Designing a small binder for CheY

A tryptophan on a β-strand, with isoleucines and lysines nearby, marks the site on our target, the chemotaxis response regulator CheY from Bacillaceae. The binder is a miniprotein of 87 residues.

Target sequence: MYQVLFCDDNETFRNQLYNILKKSGKFKVLGFESGGELIRFYKTEPKTIQNEHLIFIDCVMIDMSGFDTLQRILEFNPEAIVIMMTGKHQKNIIDGIKLGAKWFIWKPFEEKNIKEALGKFNFIRENL

Starting binder: SYDYEKMIKENLSEEAYKALLKFVKKELKKVKVEDVEDNAFDIAEKVADEVIEELGDDLDFDEISDFALLLITVLLMNPEKYEKFIN

Folding the sequences together gives this model.
Amino acid sequence: MYQVLFCDDNETFRNQLYNILKKSGKFKVLGFESGGELIRFYKTEPKTIQNEHLIFIDCVMIDMSGFDTLQRILEFNPEAIVIMMTGKHQKNIIDGIKLGAKWFIWKPFEEKNIKEALGKFNFIRENL
Amino acid sequence: SYDYEKMIKENLSEEAYKALLKFVKKELKKVKVEDVEDNAFDIAEKVADEVIEELGDDLDFDEISDFALLLITVLLMNPEKYEKFIN
């Protein structure tokens, strides 16, 4: 079963994103409040399951930055599909691309932005 | 490494992709490379306006602008590719 993982230390954004993702397709949705929690969970998954995840990571988090989190995920699985959630700063895009992010969502985001990202990676409304 | 150009191409019609390349090239030629990074969002939005003006109302401005920005960013990260793209 495909899973969508996301990480943001802001409870309001976590709840908003969870509700959008839950409605958007037939996949399991797991939210994390820190990069460390996401990484600990990701390490417990079999490699074949890790390749079926789509991961949303907020660029700015207090304990561990989204870029550090991205880097550590890709060290475990270079094939991971990570979408960064970021403010409009060119450096965030440059840093994310250097580390291997696959796409970016500008904050503040709306439901359409999330659904478009899901569509780009075939995670939305697929009748498989 | 991930092929961002292929991803962009696969998410746009052939006409939209060709227009994207044309207008990104057009706008980058107007600006010195050292000035592109600070203006990348404005350039991307101008490109999106031009693509939609040429191809019509079924295109999403935000989506085209995002693809333009990604392409500009990838080009900035590879000076040899940037020079080849412009020339």

All structures and binding effects here come from computation, with none measured in a laboratory. Each step mutates the best design so far, called the parent sequence, and is judged against it.

Q: What happens with Y4I, in the binder's first helix?

A: The variant ranks far lower. In the parent sequence, Y4 rests against target I97 and K102 and hydrogen bonds to the backbone of target A101. Isoleucine has neither the ring nor the hydroxyl, which may be why no reliable bound arrangement emerges.

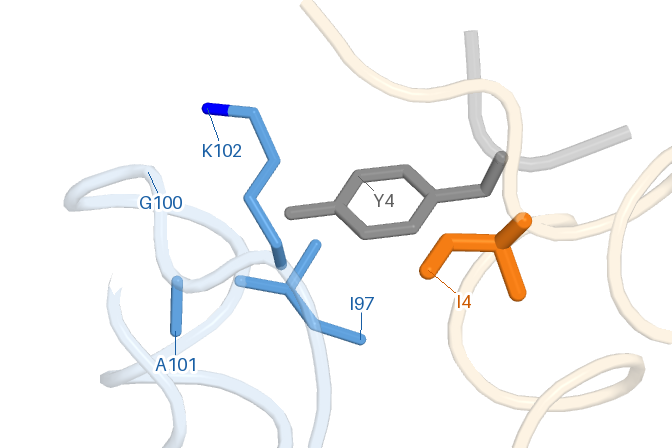
Y4I, with the old side chain in gray, the new one in orange, and target I97, G100, A101 and K102 in blue. Each close-up shows one of several predicted models, with close polar atoms joined by dashes; the discussion ignores those that don't recur across predictions.

Q: How does T73E, in binder helix 5, fare?

A: It is predicted to bind much worse. T73 hydrogen bonds to target Q90 and lies against target I93, I94 and I97. The variant cannot be placed with confidence, but a longer, charged side chain is probably costly among those isoleucines.

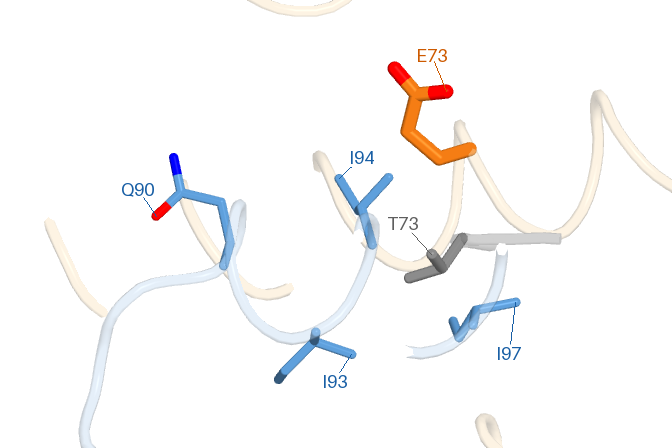
T73E beside target Q90, I93, I94 and I97.

Q: What does N11Q do in binder helix 1?

A: It is inferior by the score. N11 only grazes target K120, and glutamine offers the same amide on a longer stem, yet the modelled complex becomes uncertain. The contacts do not explain this result.

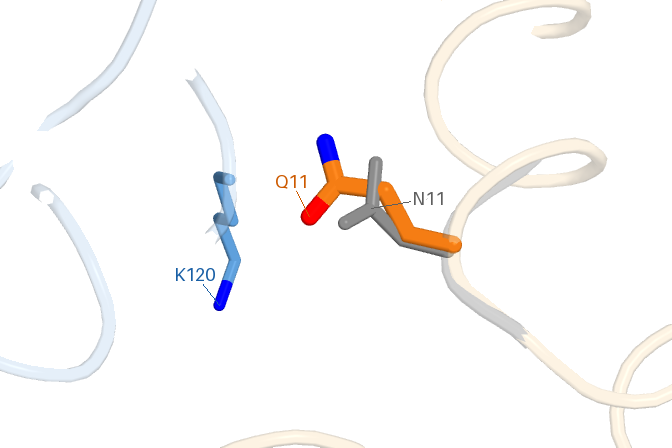
N11Q laid onto the parent's pose, near target K120.

Q: What about L69A, in binder helix 5?

A: This mutation is computed to be strongly unfavorable. L69 touches target I93 and W106, which alanine's lone methyl group would struggle to reach. The variant has no dependable pose, so lost nonpolar packing is an inference.

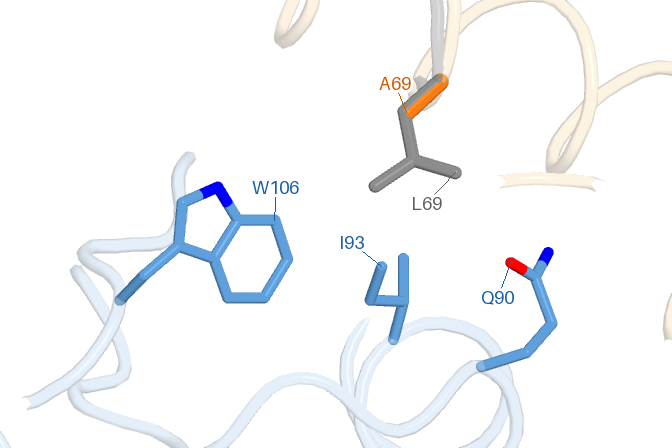
L69A laid onto the parent's pose, with target Q90, I93 and W106.

Q: Where does M7V, in binder helix 1, rank?

A: Far lower than the parent sequence. The long, flexible M7 reaches target W103. Valine is shorter and branches near the backbone, which suits a helix poorly. Either feature could account for the lack of a convincing complex.

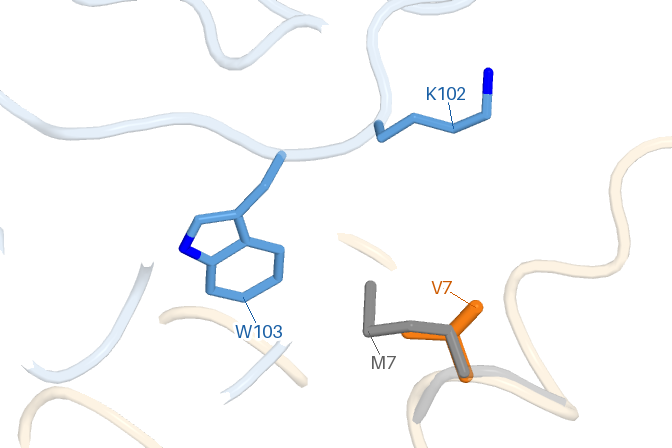
M7V laid onto the parent's pose, with target K102 and W103.

Q: What follows from Y2F, in the binder's opening loop?

A: The design ranks far higher and becomes the parent sequence. Y2 touches target K102, while F2 keeps that contact and adds target F121. Removing the hydroxyl plausibly lets the ring settle beside a nonpolar aromatic partner. Elsewhere, binder M7 and N11 now lean on target K120, and the backbone of binder F41 hydrogen bonds to target Q90. Binder F41 leaves target H89, and binder L69 leaves target W106.

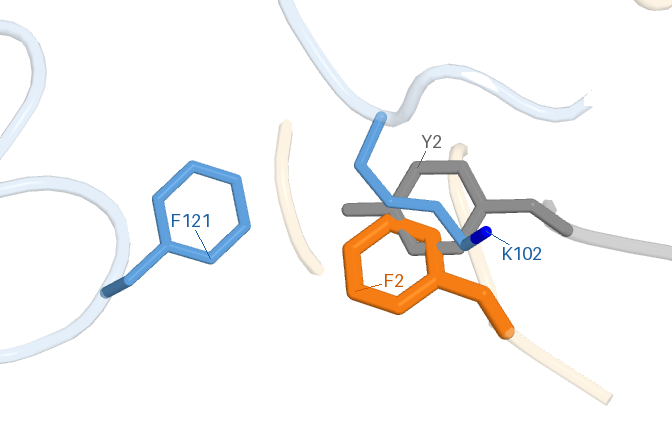
Y2F with target K102 and F121.

Q: With F2 in place, how does L69A fare?

A: Again it is predicted to bind much worse, with no trustworthy pose. L69 touches target I93 in this parent but no longer W106, so the tryptophan contact alone cannot explain its value. Its bulk may matter against I93 or within the binder's own fold.

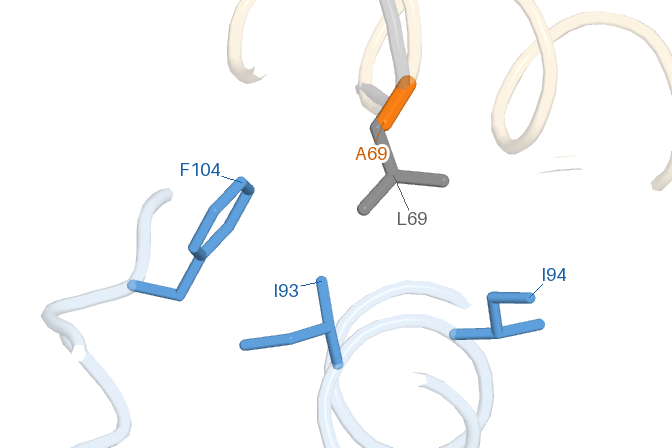
L69A laid onto the parent's pose, with target I93, I94 and F104.

Q: And Y4F, in binder helix 1?

A: It is far inferior by the score, and its placement is unresolved. Phenylalanine retains a ring that could meet target I97 and K102, but lacks the hydroxyl for bonding to the backbone of target A101. Taken with Y4I, this suggests that the hydrogen bond is important. The same chemical change can thus have opposite effects at binder positions 2 and 4.

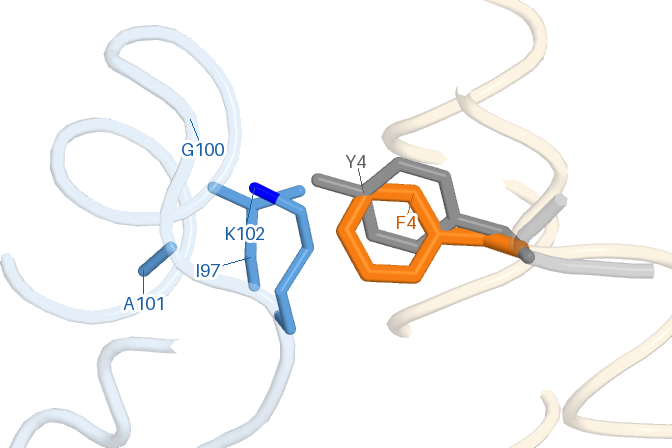
Y4F laid onto the parent's pose, with target I97, G100, A101 and K102.

Q: What is the effect of F41D, in binder helix 4?

A: The computed effect is highly unfavorable. F41 lies against target Q90 and W106, and its backbone hydrogen bonds to Q90. Aspartate could in principle keep that bond, so trading a broad ring for a small charge is the likelier problem. No clear binding mode is found.

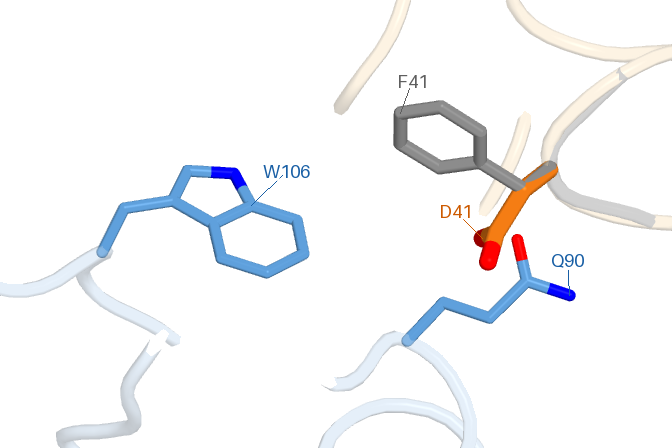
F41D laid onto the parent's pose, with target Q90 and W106.

Q: How does L70V, in binder helix 5, compare?

A: It ranks about level, and the parent sequence keeps its leucine. L70 contacts target I97 and W103, whereas V70 contacts target W103 and F104. Target K120 loses its contact with binder M7 and its salt bridge with binder E63. A smaller nonpolar residue seems tolerable here.

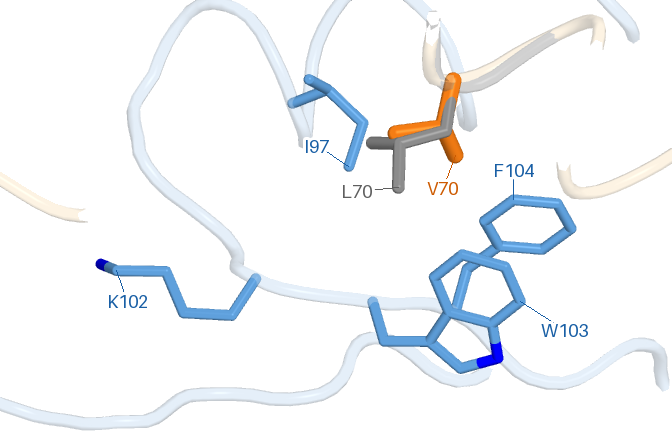
L70V with target I97, K102, W103 and F104.

Q: What about L70N at the same position?

A: Predicted binding is much worse, and the complex is poorly defined. Asparagine is near leucine in size but would bring a polar amide between target I97 and W103. Since valine is tolerated, nonpolar character appears to count for more than exact size.

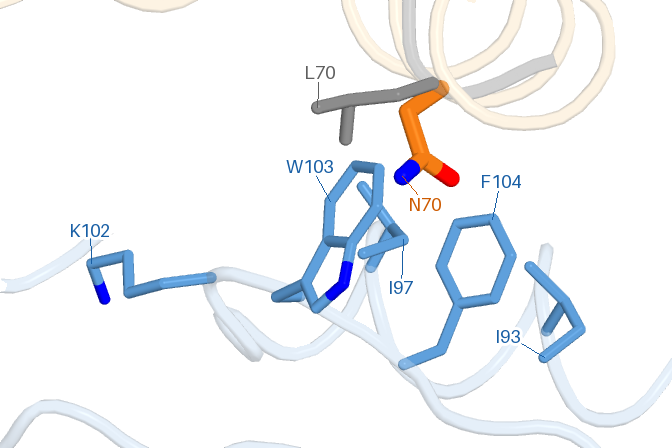
L70N laid onto the parent's pose, with target I93, I97, K102, W103 and F104.

Q: What does T73Q do in binder helix 5?

A: This step ranks far lower, leaving the binder's position in doubt. T73 in this parent sits against target I94 and I97. Glutamine is neutral yet fares poorly as glutamate does, so the trouble may be a long polar side chain, charged or not.

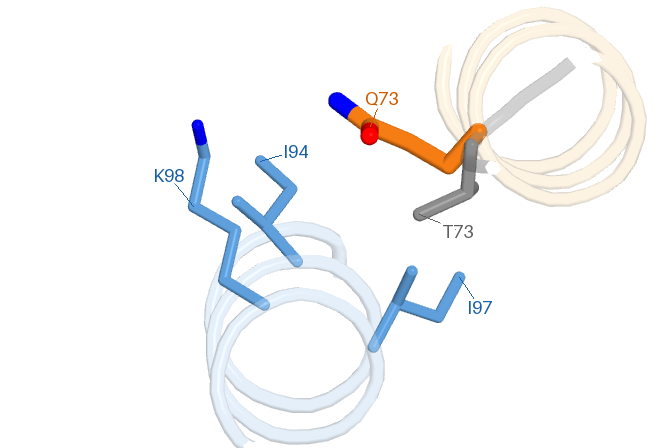
T73Q with target I94, I97 and K98.

Q: What happens when M7F in binder helix 1 and T73I in helix 5 come together?

A: The pair is superior by the score, and both enter the parent sequence. F7 keeps methionine's contacts with target W103 and K120 and adds target F121. I73 keeps threonine's contacts with target I94 and I97 and adds target I93. A ring among aromatics and an isoleucine among isoleucines both make chemical sense, but neither mutation can be credited alone.

Meanwhile, binder E37 is no longer near the like charge of target D95. Binder F41 loses its backbone bond to target Q90, and binder L69 loses touch with target I93.

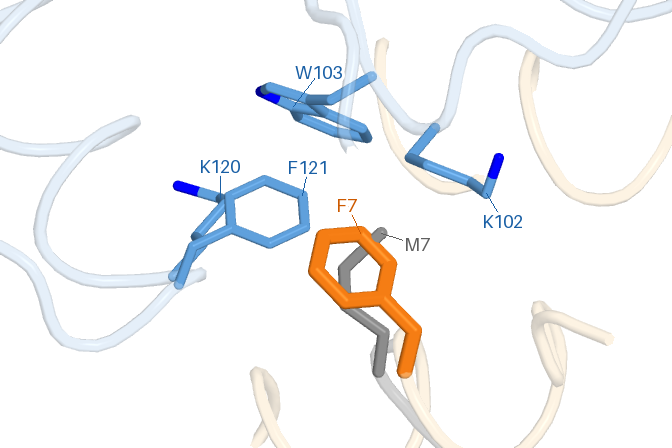
M7F with target K102, W103, K120 and F121.

Q: How does D66L, in binder helix 5, turn out?

A: It is predicted to bind better and is carried forward. D66 touches target W103 and F104 and hydrogen bonds to target W106. Leucine gives up that bond and nestles against the same aromatic residues, which probably suit a hydrocarbon better than a partly buried charge.

Target H89 also gains contact with binder F41 and E45, including a hydrogen bond to E45. Binder F41, L69 and M77 part from target W106, F104 and I97, respectively.

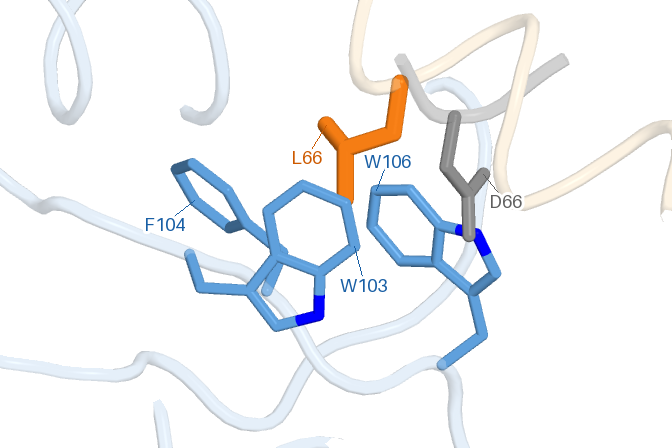
D66L with target W103, F104 and W106.

Q: What comes of F7P, in binder helix 1?

A: It is computed to be very unfavorable. P7 still meets target W103 and K120 but loses target F121. Binder F2 also loses F121, binder N11 loses K120, and binder E45 no longer rests against target H89. New contacts from binder Y4 to target I97, W103 and F104 do not compensate. Besides removing the aromatic ring, proline probably disturbs the helix.

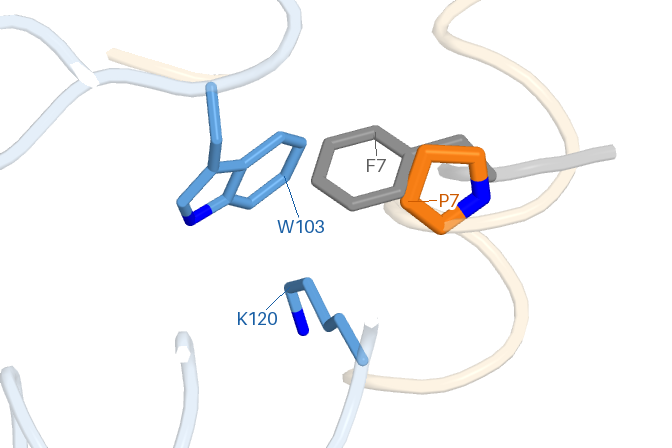
F7P with the old binder laid onto the new pose, beside target W103 and K120.

Q: Where does L66F, in binder helix 5, rank?

A: Lower, so leucine stays. F66 keeps target W103 and F104 but exchanges target W106 for I97. Binder Y4 loses its bond to the backbone of target A101, while target H89 loses its contact with binder F41 and its bond to binder E45. The larger, rigid ring may nudge the interface out of register.

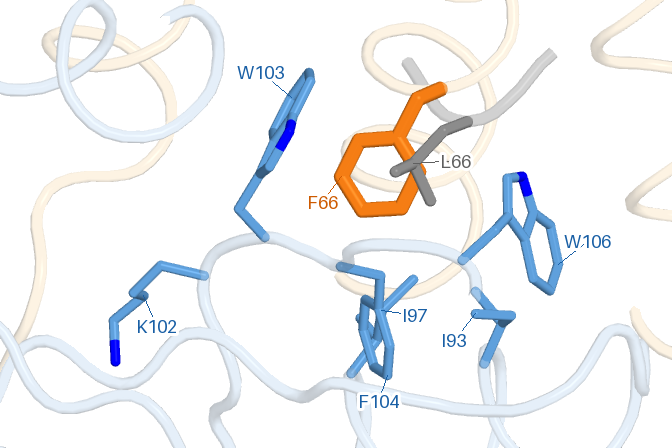
L66F with target I93, I97, K102, W103, F104 and W106.

The best design overall carries Y2F, M7F, D66L and T73I. It ranks far higher than the start, and its interface is predicted with confidence.

Final binder: SFDYEKFIKENLSEEAYKALLKFVKKELKKVKVEDVEDNAFDIAEKVADEVIEELGDDLDFDEISLFALLLIIVLLMNPEKYEKFIN

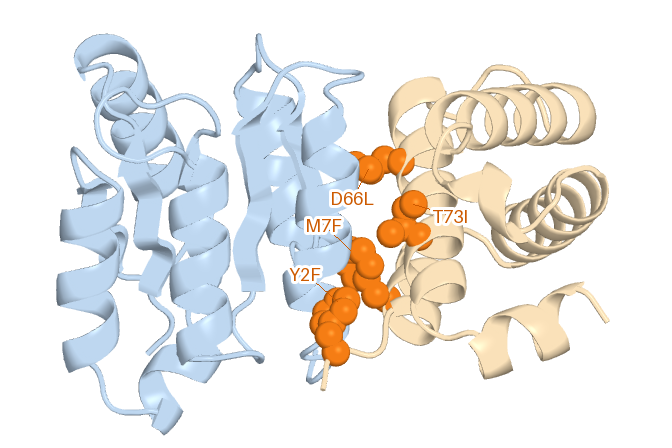
The whole final complex, with the target pale blue, the binder pale orange, and side chains that differ from the start as orange spheres.

What, then, does this target want? The predictions favor nonpolar side chains fitted to its aromatic residues and isoleucines. Near the binder's N-terminus, they favor phenylalanine at position 2 against target K102 and F121, and tyrosine at 4, bonded to the backbone of target A101. Position 7 calls for a large nonpolar residue over target W103.

Along binder helix 5, they favor leucine at 66 against target W103, F104 and W106, leucine at 69, and leucine or valine at 70. Isoleucine at 73 fits beside target I94 and I97, though its benefit is seen only together with F7. Binder F41 is worth retaining near target H89 and Q90. Around this core, the final model has salt bridges from binder E37, D62 and E63 to target K98, K88 and K120, respectively, although no step tests them directly.

The predictions disfavor long polar residues at binder position 73, asparagine at 70, aspartate at 41 and glutamine at 11. They also argue against removing the hydroxyl at 4, placing valine or proline at 7, trimming 69 to alanine, or enlarging 66 to phenylalanine.